Biochemist: Let's start with the surface. The target is a phage protein from Bacillaceae, perhaps one domain of it, and the binder is a nanobody. Residues are counted sequentially along each chain.
Target sequence: MNEIFTDYGIAIHEKDGRYFYTTDSGWFVSRDVTFEITKAEAEKAQLNAQEAYIILMKYERLGKYKF
Starting nanobody: QVQLVESGGSLVQPGGSLRLSCAASGRTSSINVMGWFRQAPGKEREFVAAIKWFTGILNYADSAKGRFTLSRDNTKNTVYLQMNSLKPDDTAVYYCAARLILRSLLYRSNVIYWGQGTQVTVSS

Backbone model:
Amino acid sequence: MNEIFTDYGIAIHEKDGRYFYTTDSGWFVSRDVTFEITKAEAEKAQLNAQEAYIILMKYERLGKYKF
Amino acid sequence: QVQLVESGGSLVQPGGSLRLSCAASGRTSSINVMGWFRQAPGKEREFVAAIKWFTGILNYADSAKGRFTLSRDNTKNTVYLQMNSLKPDDTAVYYCAARLILRSLLYRSNVIYWGQGTQVTVSS
């Protein structure tokens, strides 16, 4: 995987046209969670922290990973 | 870089209620998680409750579920622990804790900041 972005507590990776969002899902001990996002979401997540957290909340509400 | 100040600890009777506060100052924009631990005399410090700062997701220890409610006030960088139906077993020093997030979270250690503690005593 190729890391294309990291800031404000998240990272974006690309592999073969697929995009992945990594963030800290831990409480008092850090624990990474990684999930696939769309290209459009990867672009929005790189704009600022607020856009990145909106995407995180979307995927949390969908129940596709545990925070 | 962050200072945490607890308040609200008191002596209460069994069945009573108490509200603890923890105010954060300093580099508060980097807070990721904030919450409460407690330590009774001669016992290990144990987790009570925490909140994910940006998402609002809550986590309670089994001993707190149904009796304690954690909430926050973003305008004051403050968390509150509402403790109801208090029992003698809840007697402890309650510590506020915060974990900050670094800009490159994937490559940094987890530093936990602690408050000074506030005493809660549940006794007849």
What does the nanobody cover?

Structural biologist: Mostly a loop on the target where Trp27 and Phe28 offer aromatic surface, with Asp24 on a neighbouring strand supplying negative charge. To one side lies a helix bearing Tyr53, Met57, Glu60 and Arg61; to the other, a stretch around Tyr8 and Gly9. In the starting model, the binder's Val33, Ala50 and Ala97 rest against the aromatic loop, Arg99 pairs with Asp24, and Phe54 reaches Tyr53 on the helix. All of this is computed: the poses are predicted, and the binding calls are drawn from how those predicted interfaces score, not from any experiment.

Biochemist: The first round puts asparagine in place of Arg99, in the binder's CDR3. What happens?

Structural biologist: The variant is less likely to bind, by the model, so the starting nanobody remains the working design. Arg99 forms a salt bridge with the target's Asp24, hydrogen-bonds to the backbone of Gly26 and Trp27, and lies against Phe28 and Ser30. With asparagine, the model settles on no reliable placement, so there are no new contacts to read. A likely reason is charge: asparagine is polar but neutral, and cannot pair with Asp24 as arginine does.

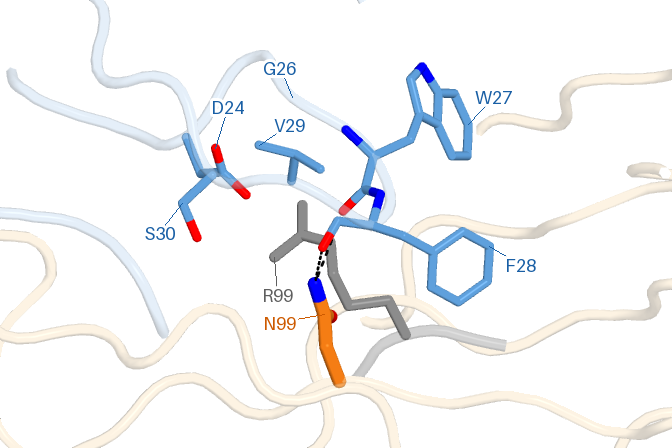
Asparagine in place of the binder's Arg99, with the old side chain in gray, the new one in orange, and target residues including Asp24, Trp27 and Phe28 in blue. Dashes in these pictures mark polar contacts in a single prediction; the text counts only contacts that most of the models share.

Biochemist: Next, aspartate in place of Ser104, also in CDR3.

Structural biologist: That one is more likely to bind, in the prediction, and Asp104 is carried forward in the working design. The contacts say little about why. Ser104 only grazes the target's Thr6, and Asp104 only grazes Tyr8 and Gly9. Elsewhere, the backbone of the binder's Phe54 picks up a hydrogen bond to the target's Arg61, but linking that to a change at 104 would be a guess.

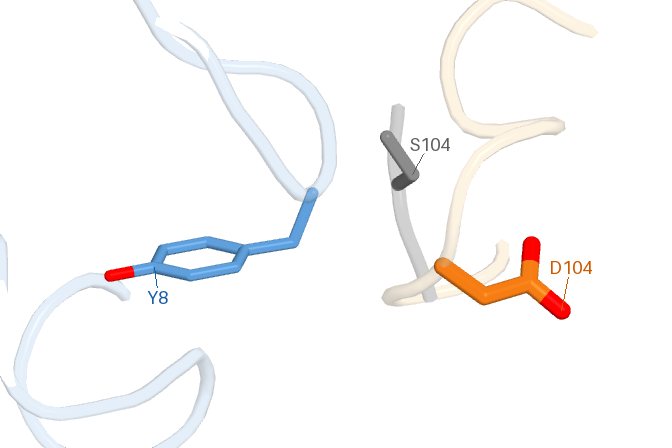
Aspartate in place of the binder's Ser104, the old binder laid onto the new pose, with the target's Tyr8.

Biochemist: Now CDR2: tryptophan in place of Phe54.

Structural biologist: Much less likely to bind, the model says, and Phe54 stays. In the working design its ring sits against the target's Tyr53, while its backbone hydrogen-bonds to Arg61. The tryptophan variant has no dependable pose. Since tryptophan is also aromatic, its greater bulk is the likelier problem.

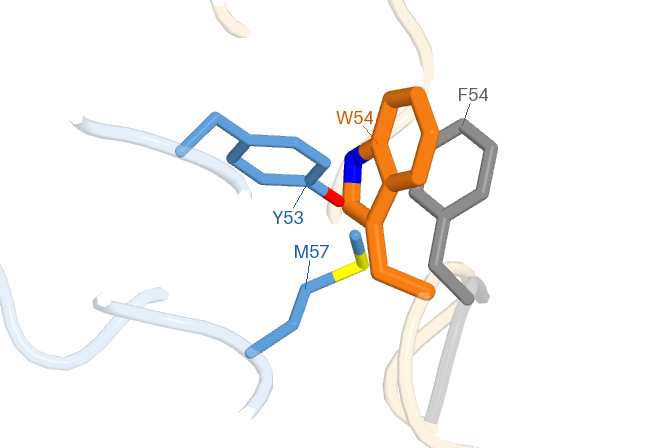
Tryptophan in place of the binder's Phe54, the variant laid onto the earlier design's pose, with the target's Tyr53 and Met57.

Biochemist: Two CDR3 substitutions come together in this round: glycine in place of Ile101 and asparagine in place of Tyr107.

Structural biologist: The pair is much less likely to bind, by the model, and neither is kept. Ile101 has no lasting contact with the target, whereas Tyr107 lies against Gly9. The variant's placement is too uncertain to interpret. Losing the tyrosine ring may matter, but so may putting a flexible glycine in the loop, and this round cannot separate them.

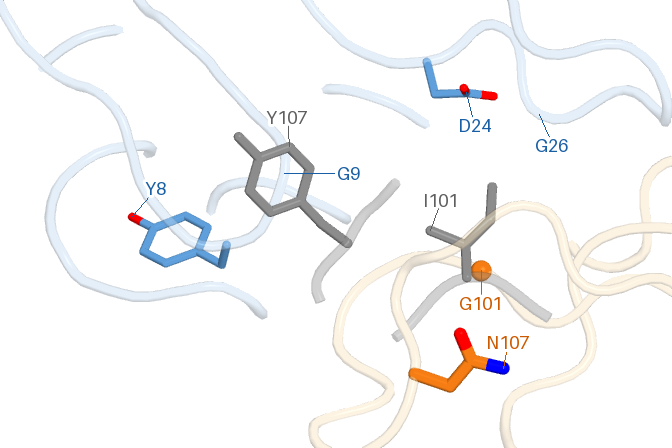
Glycine in place of the binder's Ile101 and asparagine in place of Tyr107, the variant laid onto the earlier design's pose, with target residues including Tyr8, Gly9 and Asp24.

Biochemist: Staying in that loop, what does proline in place of Leu102 do?

Structural biologist: It makes the nanobody more likely to bind, as predicted, so Pro102 joins Asp104 in the working design. Leu102 makes no steady contact with the target; Pro102 rests against Asp24. Proline is compact and rigid, which may help it hold that position.

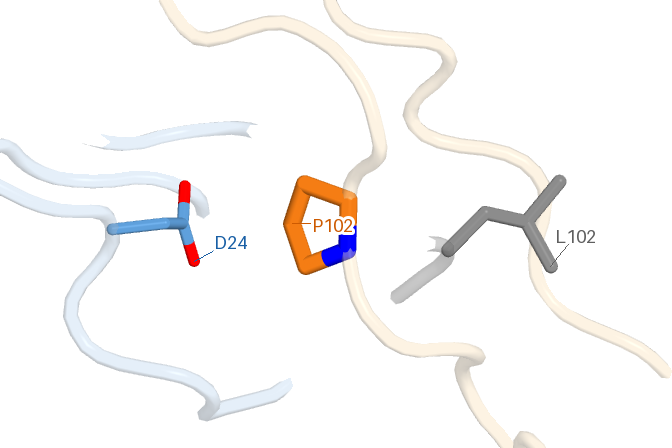
Proline in place of the binder's Leu102, the old binder laid onto the new pose, with the target's Asp24.

Biochemist: And in CDR1, tyrosine in place of Asn32?

Structural biologist: Now the nanobody is much less likely to bind, by the model, and Asn32 is retained. Asn32 lightly touches the target's Gly26 and Tyr53; Tyr32 keeps only a slight touch on Gly26. Two contacts in CDR3 also vanish: Pro102 against Asp24, and the backbone pairing of Arg103 with Gly9. Tyrosine's size is a plausible cause, if the larger ring shifts how the binder sits.

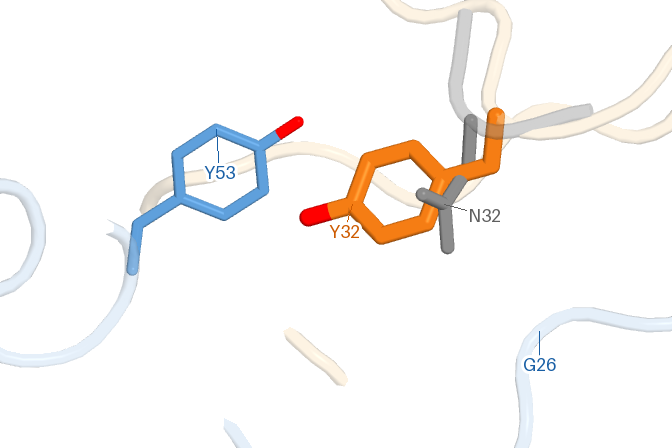
Tyrosine in place of the binder's Asn32, with the target's Gly26 and Tyr53.

Biochemist: Back to position 54, this time with isoleucine in place of the phenylalanine.

Structural biologist: Less likely to bind, in the model's estimate, though the drop is smaller than with tryptophan. Phe54 stays again. Isoleucine gives up the contact with the target's Tyr53 and leans on Met57 instead, while the binder's Leu105 gains a contact with Ala11. Those gains don't make up the difference, perhaps because isoleucine has no aromatic ring to set against Tyr53.

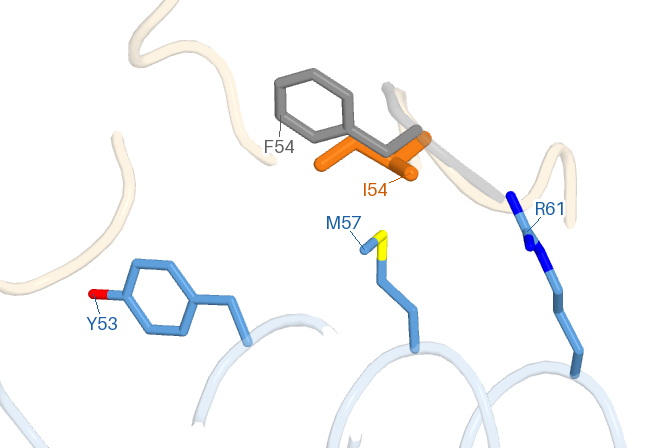
Isoleucine in place of the binder's Phe54, with the target's Tyr53, Met57 and Arg61.

Biochemist: What if isoleucine goes in place of Pro102?

Structural biologist: The result is much less likely to bind, by the model, so the proline holds its place. Its contact with the target's Asp24 has no readable counterpart, because the isoleucine variant lacks a trustworthy pose. Along with the earlier leucine comparison, this suggests that a bulkier, more flexible greasy side chain is a poorer fit here than compact proline.

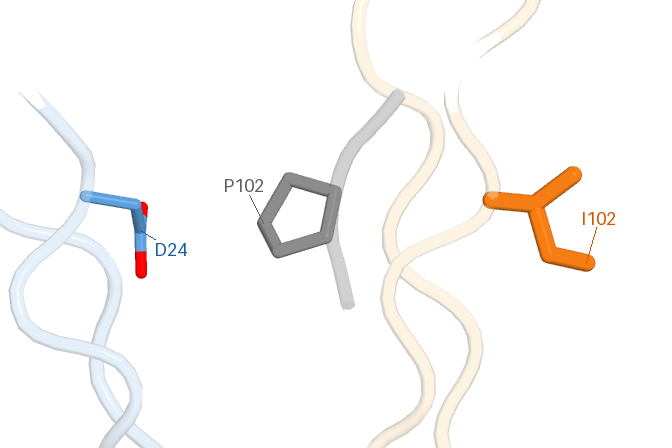
Isoleucine in place of the binder's Pro102, the variant laid onto the earlier design's pose, with the target's Asp24.

Biochemist: Another pair: tyrosine in place of Leu58 in CDR2, and threonine in place of Ile101 in CDR3.

Structural biologist: Together they are less likely to bind, as modelled, and both are dropped. The substituted positions hardly change: residue 58 grazes the target's Trp27 before and after, and residue 101 has no steady contact either way. The differences lie elsewhere. Thr55 loses its hydrogen bond to Glu60 and its packing on Arg61, and Asn110 loses its hydrogen bond to Ser30. In return, Lys52 reaches Glu60, the backbone of Thr55 bonds to Arg61, and Leu105 meets Ala11. Which substitution is responsible stays open.

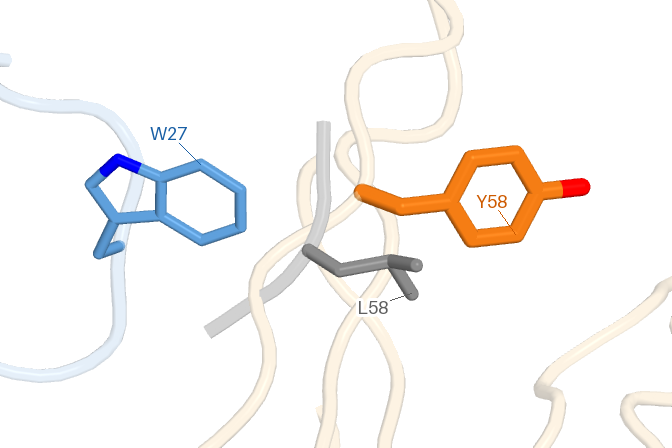
Tyrosine in place of the binder's Leu58, with the target's Trp27.

Biochemist: Then tyrosine in place of Asn32 and isoleucine in place of Phe54, in one variant.

Structural biologist: Much less likely to bind, the model predicts, and the working design is unchanged. Tyr32 actually looks busier here, lying against the target's Gly26 and Met57 and hydrogen-bonding to Glu60. Ile54, however, merely brushes Tyr53, Met57 and Arg61. Lys52 gains packing on Glu60, but Thr55 loses both its hydrogen bond and its packing there, and Arg103 loses its backbone pairing with Gly9. Each substitution also fared worse alone, so one may simply not compensate for the other.

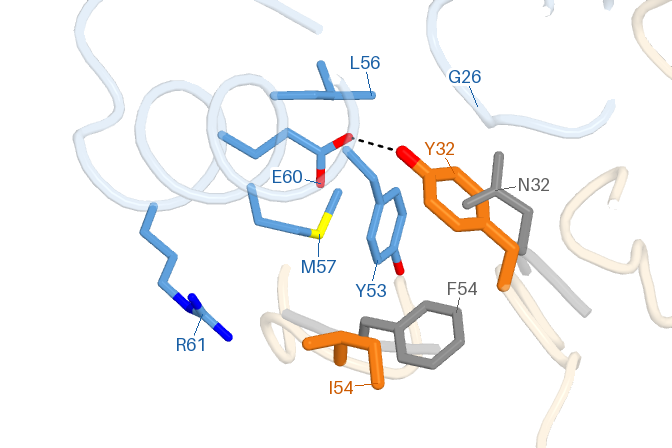
Tyrosine in place of the binder's Asn32 and isoleucine in place of Phe54, with target residues including Tyr53, Met57 and Glu60.

Biochemist: Position 99 returns, with leucine in place of the arginine, alongside tyrosine in place of Asn110.

Structural biologist: This pair is much less likely to bind, by the model, and is not kept. Leu99 still lies against the target's Trp27 and Phe28, but the salt bridge with Asp24 and the hydrogen bond to Trp27's backbone are gone. Asn110's hydrogen bond to Ser30 gives way to one from Tyr110 to Asp24, with packing on Asp24 and Gly26. Farther off, Phe54 loses Tyr53, Thr55 its hydrogen bond to Glu60, and Pro102 its contact with Asp24. The missing positive charge at 99 is a reasonable suspect, though the tyrosine may contribute.

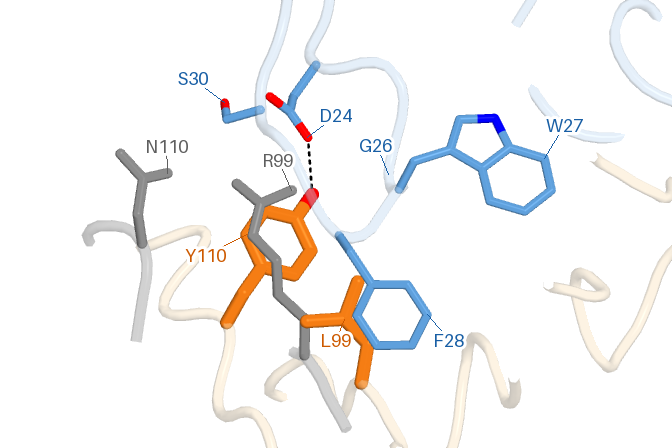
Leucine in place of the binder's Arg99 and tyrosine in place of Asn110, with target residues including Asp24, Trp27 and Phe28.

Biochemist: In CDR1, how does phenylalanine in place of Val33 do?

Structural biologist: It leaves the nanobody much less likely to bind, in the prediction, and Val33 remains. Valine nestles against the target's Trp27 and Phe28. With phenylalanine, no pose is firm enough to describe. The new side chain is just as greasy, so size is the more natural explanation: there may be no room for a ring.

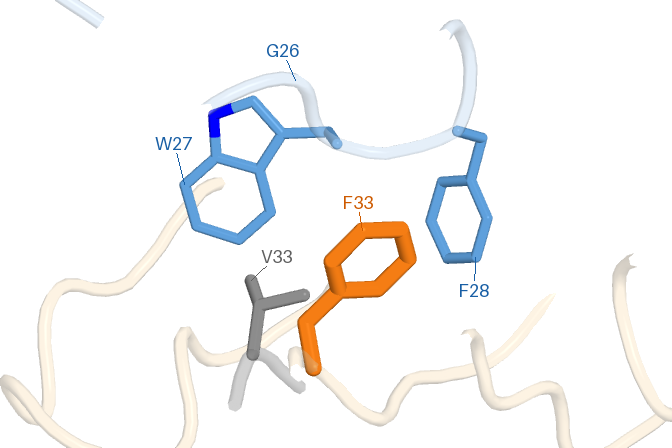
Phenylalanine in place of the binder's Val33, with the target's Gly26, Trp27 and Phe28.

Biochemist: Histidine in place of Arg99?

Structural biologist: Much less likely to bind, by the model; the arginine stays. In the working design it holds its salt bridge with the target's Asp24, bonds to Trp27's backbone and covers Phe28 and Ser30. The histidine variant cannot be placed with confidence. Histidine is mostly uncharged at neutral pH, and shorter than arginine, so it is probably a weak partner for Asp24.

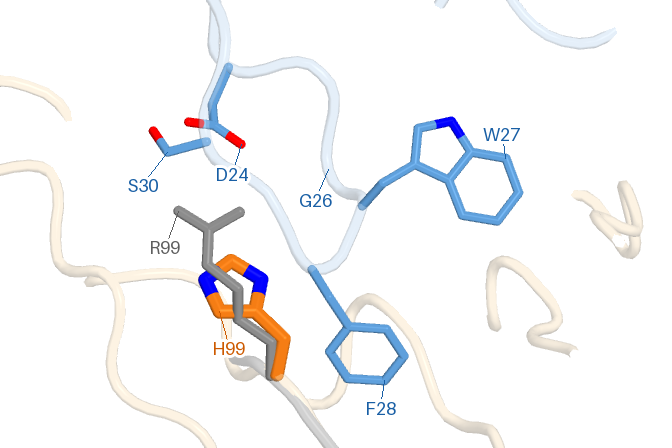
Histidine in place of the binder's Arg99, the variant laid onto the earlier design's pose, with target residues including Asp24, Trp27 and Phe28.

Biochemist: And aspartate in place of that same Arg99?

Structural biologist: Again the variant is much less likely to bind, as computed, and the working design stands. The arginine's contacts are the ones just described, and no reliable pose shows what replaces them. Here the charge is reversed: a negative side chain would be expected to repel the target's Asp24.

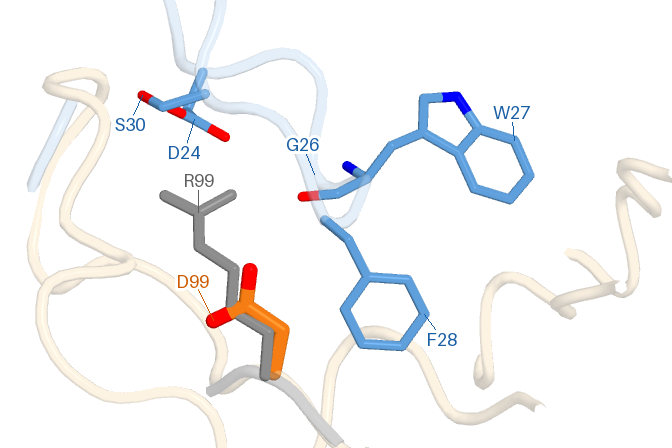
Aspartate in place of the binder's Arg99, the variant laid onto the earlier design's pose, with target residues including Asp24, Trp27 and Phe28.

Biochemist: A small change now, serine in place of Gly35, at the end of CDR1.

Structural biologist: Small, yet the variant is much less likely to bind, by the model, and Gly35 is kept. The glycine only just meets the target's Phe28, and the serine version has no clear pose. Glycine has no side chain beyond a hydrogen, so even serine's modest, polar group may be too much here.

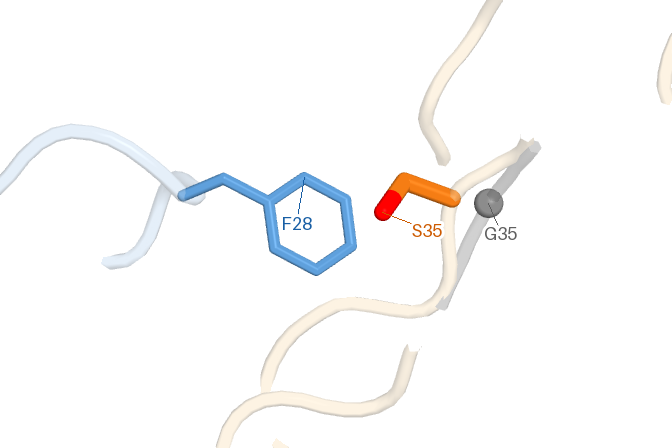
Serine in place of the binder's Gly35, the variant laid onto the earlier design's pose, with the target's Phe28.

Biochemist: Next, glutamate in place of Val33 together with lysine in place of Arg108 in CDR3.

Structural biologist: The model rates the pair much less likely to bind, and both are set aside. Val33 rests on the target's Trp27 and Phe28; Arg108 makes salt bridges with Asp24 and Asp32, packs on Asp24 and hydrogen-bonds to Ser30. Neither new side chain has a dependable position. Lysine at least preserves the positive charge, while glutamate puts a larger, charged group against aromatic rings, so glutamate looks the more suspect, but the round doesn't prove it.

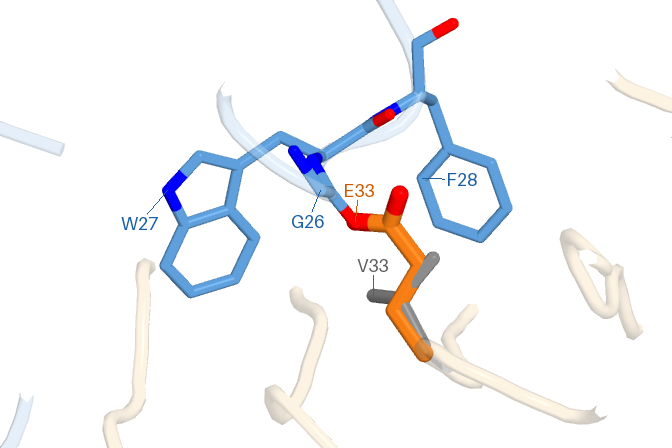
Glutamate in place of the binder's Val33, the variant laid onto the earlier design's pose, with the target's Gly26, Trp27 and Phe28.

Biochemist: What about lysine in place of Asn32, with phenylalanine in place of Ile112 in CDR3?

Structural biologist: Much less likely to bind, according to the model, so neither is adopted. Locally little changes: residue 32 still grazes the target's Gly26 and Tyr53, and residue 112 still lies on Phe28. Lys52 gains Glu60, but Thr55 loses Arg61, Pro102 loses Asp24 and Leu105 loses Ile10. Both new side chains are larger, which could disturb the fit, but the blame can't be divided.

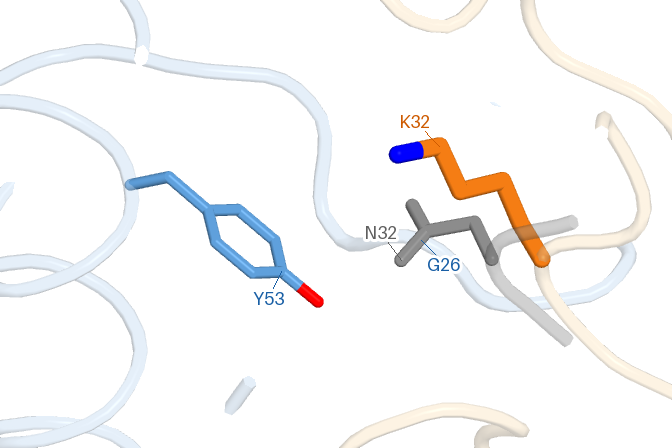
Lysine in place of the binder's Asn32, with the target's Gly26 and Tyr53.

Biochemist: Now tryptophan in place of Ala97, at the start of CDR3.

Structural biologist: That is much less likely to bind, in the prediction, and Ala97 stays, even though the new residue touches more. Alanine meets only the target's Phe28; tryptophan covers Trp27 and Phe28. Arg99 also gains a hydrogen bond to Gly26's backbone, and Trp114 reaches Phe28. But Val33 and Ala50 both lose Phe28, and Lys52 loses Gly26. The big ring probably displaces its smaller neighbours.

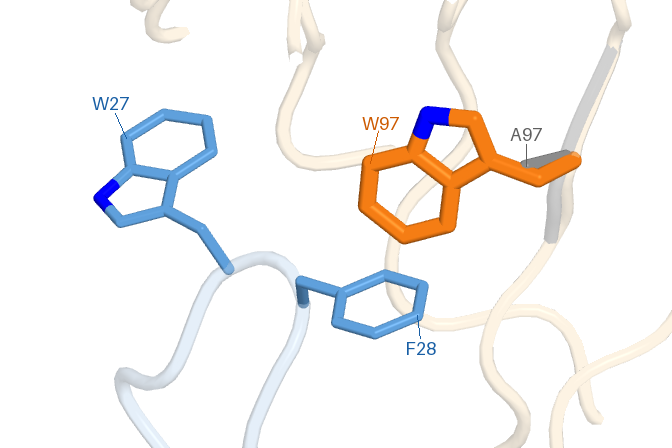
Tryptophan in place of the binder's Ala97, the old binder laid onto the new pose, with the target's Trp27 and Phe28.

Biochemist: And isoleucine in place of Asn110 with threonine in place of Val111, both in CDR3?

Structural biologist: The pair is more likely to bind, by the model, and both enter the working design. The contacts don't explain it. Asn110 hydrogen-bonds to the target's Ser30, while Ile110 only skims that residue, and position 111 has no steady contact before or after. The benefit can't be assigned to either one.

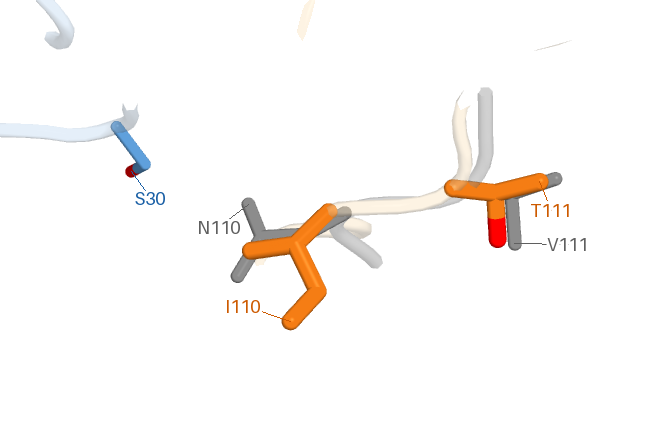
Isoleucine in place of the binder's Asn110 and threonine in place of Val111, with the target's Ser30.

Biochemist: So where does the working design end up?

Structural biologist: It carries Pro102, Asp104, Ile110 and Thr111, and it is the best of the series: much more likely to bind than the starting nanobody, by the model, with moderate confidence in the predicted interface.
Final nanobody: QVQLVESGGSLVQPGGSLRLSCAASGRTSSINVMGWFRQAPGKEREFVAAIKWFTGILNYADSAKGRFTLSRDNTKNTVYLQMNSLKPDDTAVYYCAARLIPRDLLYRSITIYWGQGTQVTVSS

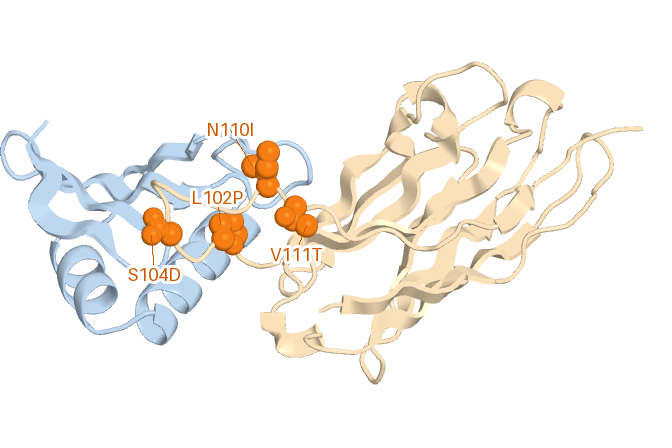
The whole final complex, with the target in pale blue, the binder in pale orange, and the side chains that differ from the start as orange spheres.

Biochemist: What, then, does this target want from a binder?

Structural biologist: The predictions favor a positive charge facing Asp24, above all arginine at 99. Asparagine, histidine and aspartate each do worse there alone, and leucine does worse in a pair. Arg108 also pairs with Asp24 and Asp32, but it was only changed alongside Val33, so its importance is less certain.

Biochemist: And around the aromatic loop?

Structural biologist: Small side chains against Trp27 and Phe28: valine at 33, glycine at 35, alanine at 97. Phenylalanine at 33, serine at 35 and tryptophan at 97 are all predicted to hurt, and the last shows that more contact at one position can cost contacts around it. Toward the helix, phenylalanine at 54 suits Tyr53 better than isoleucine or the bulkier tryptophan. Asparagine at 32, which hydrogen-bonds to Tyr53 in the final model, is favored over tyrosine; lysine was only tried in a pair.

Biochemist: That leaves the rest of CDR3.

Structural biologist: Proline at 102, against Asp24, is favored over leucine and isoleucine. Aspartate at 104 is favored over serine, for reasons the contacts don't show, and isoleucine at 110 with threonine at 111 is supported only as a pair. What to avoid is bulk beside Trp27 and Phe28, and losing the positive charge opposite Asp24. Whether any of these nanobodies truly binds remains to be measured.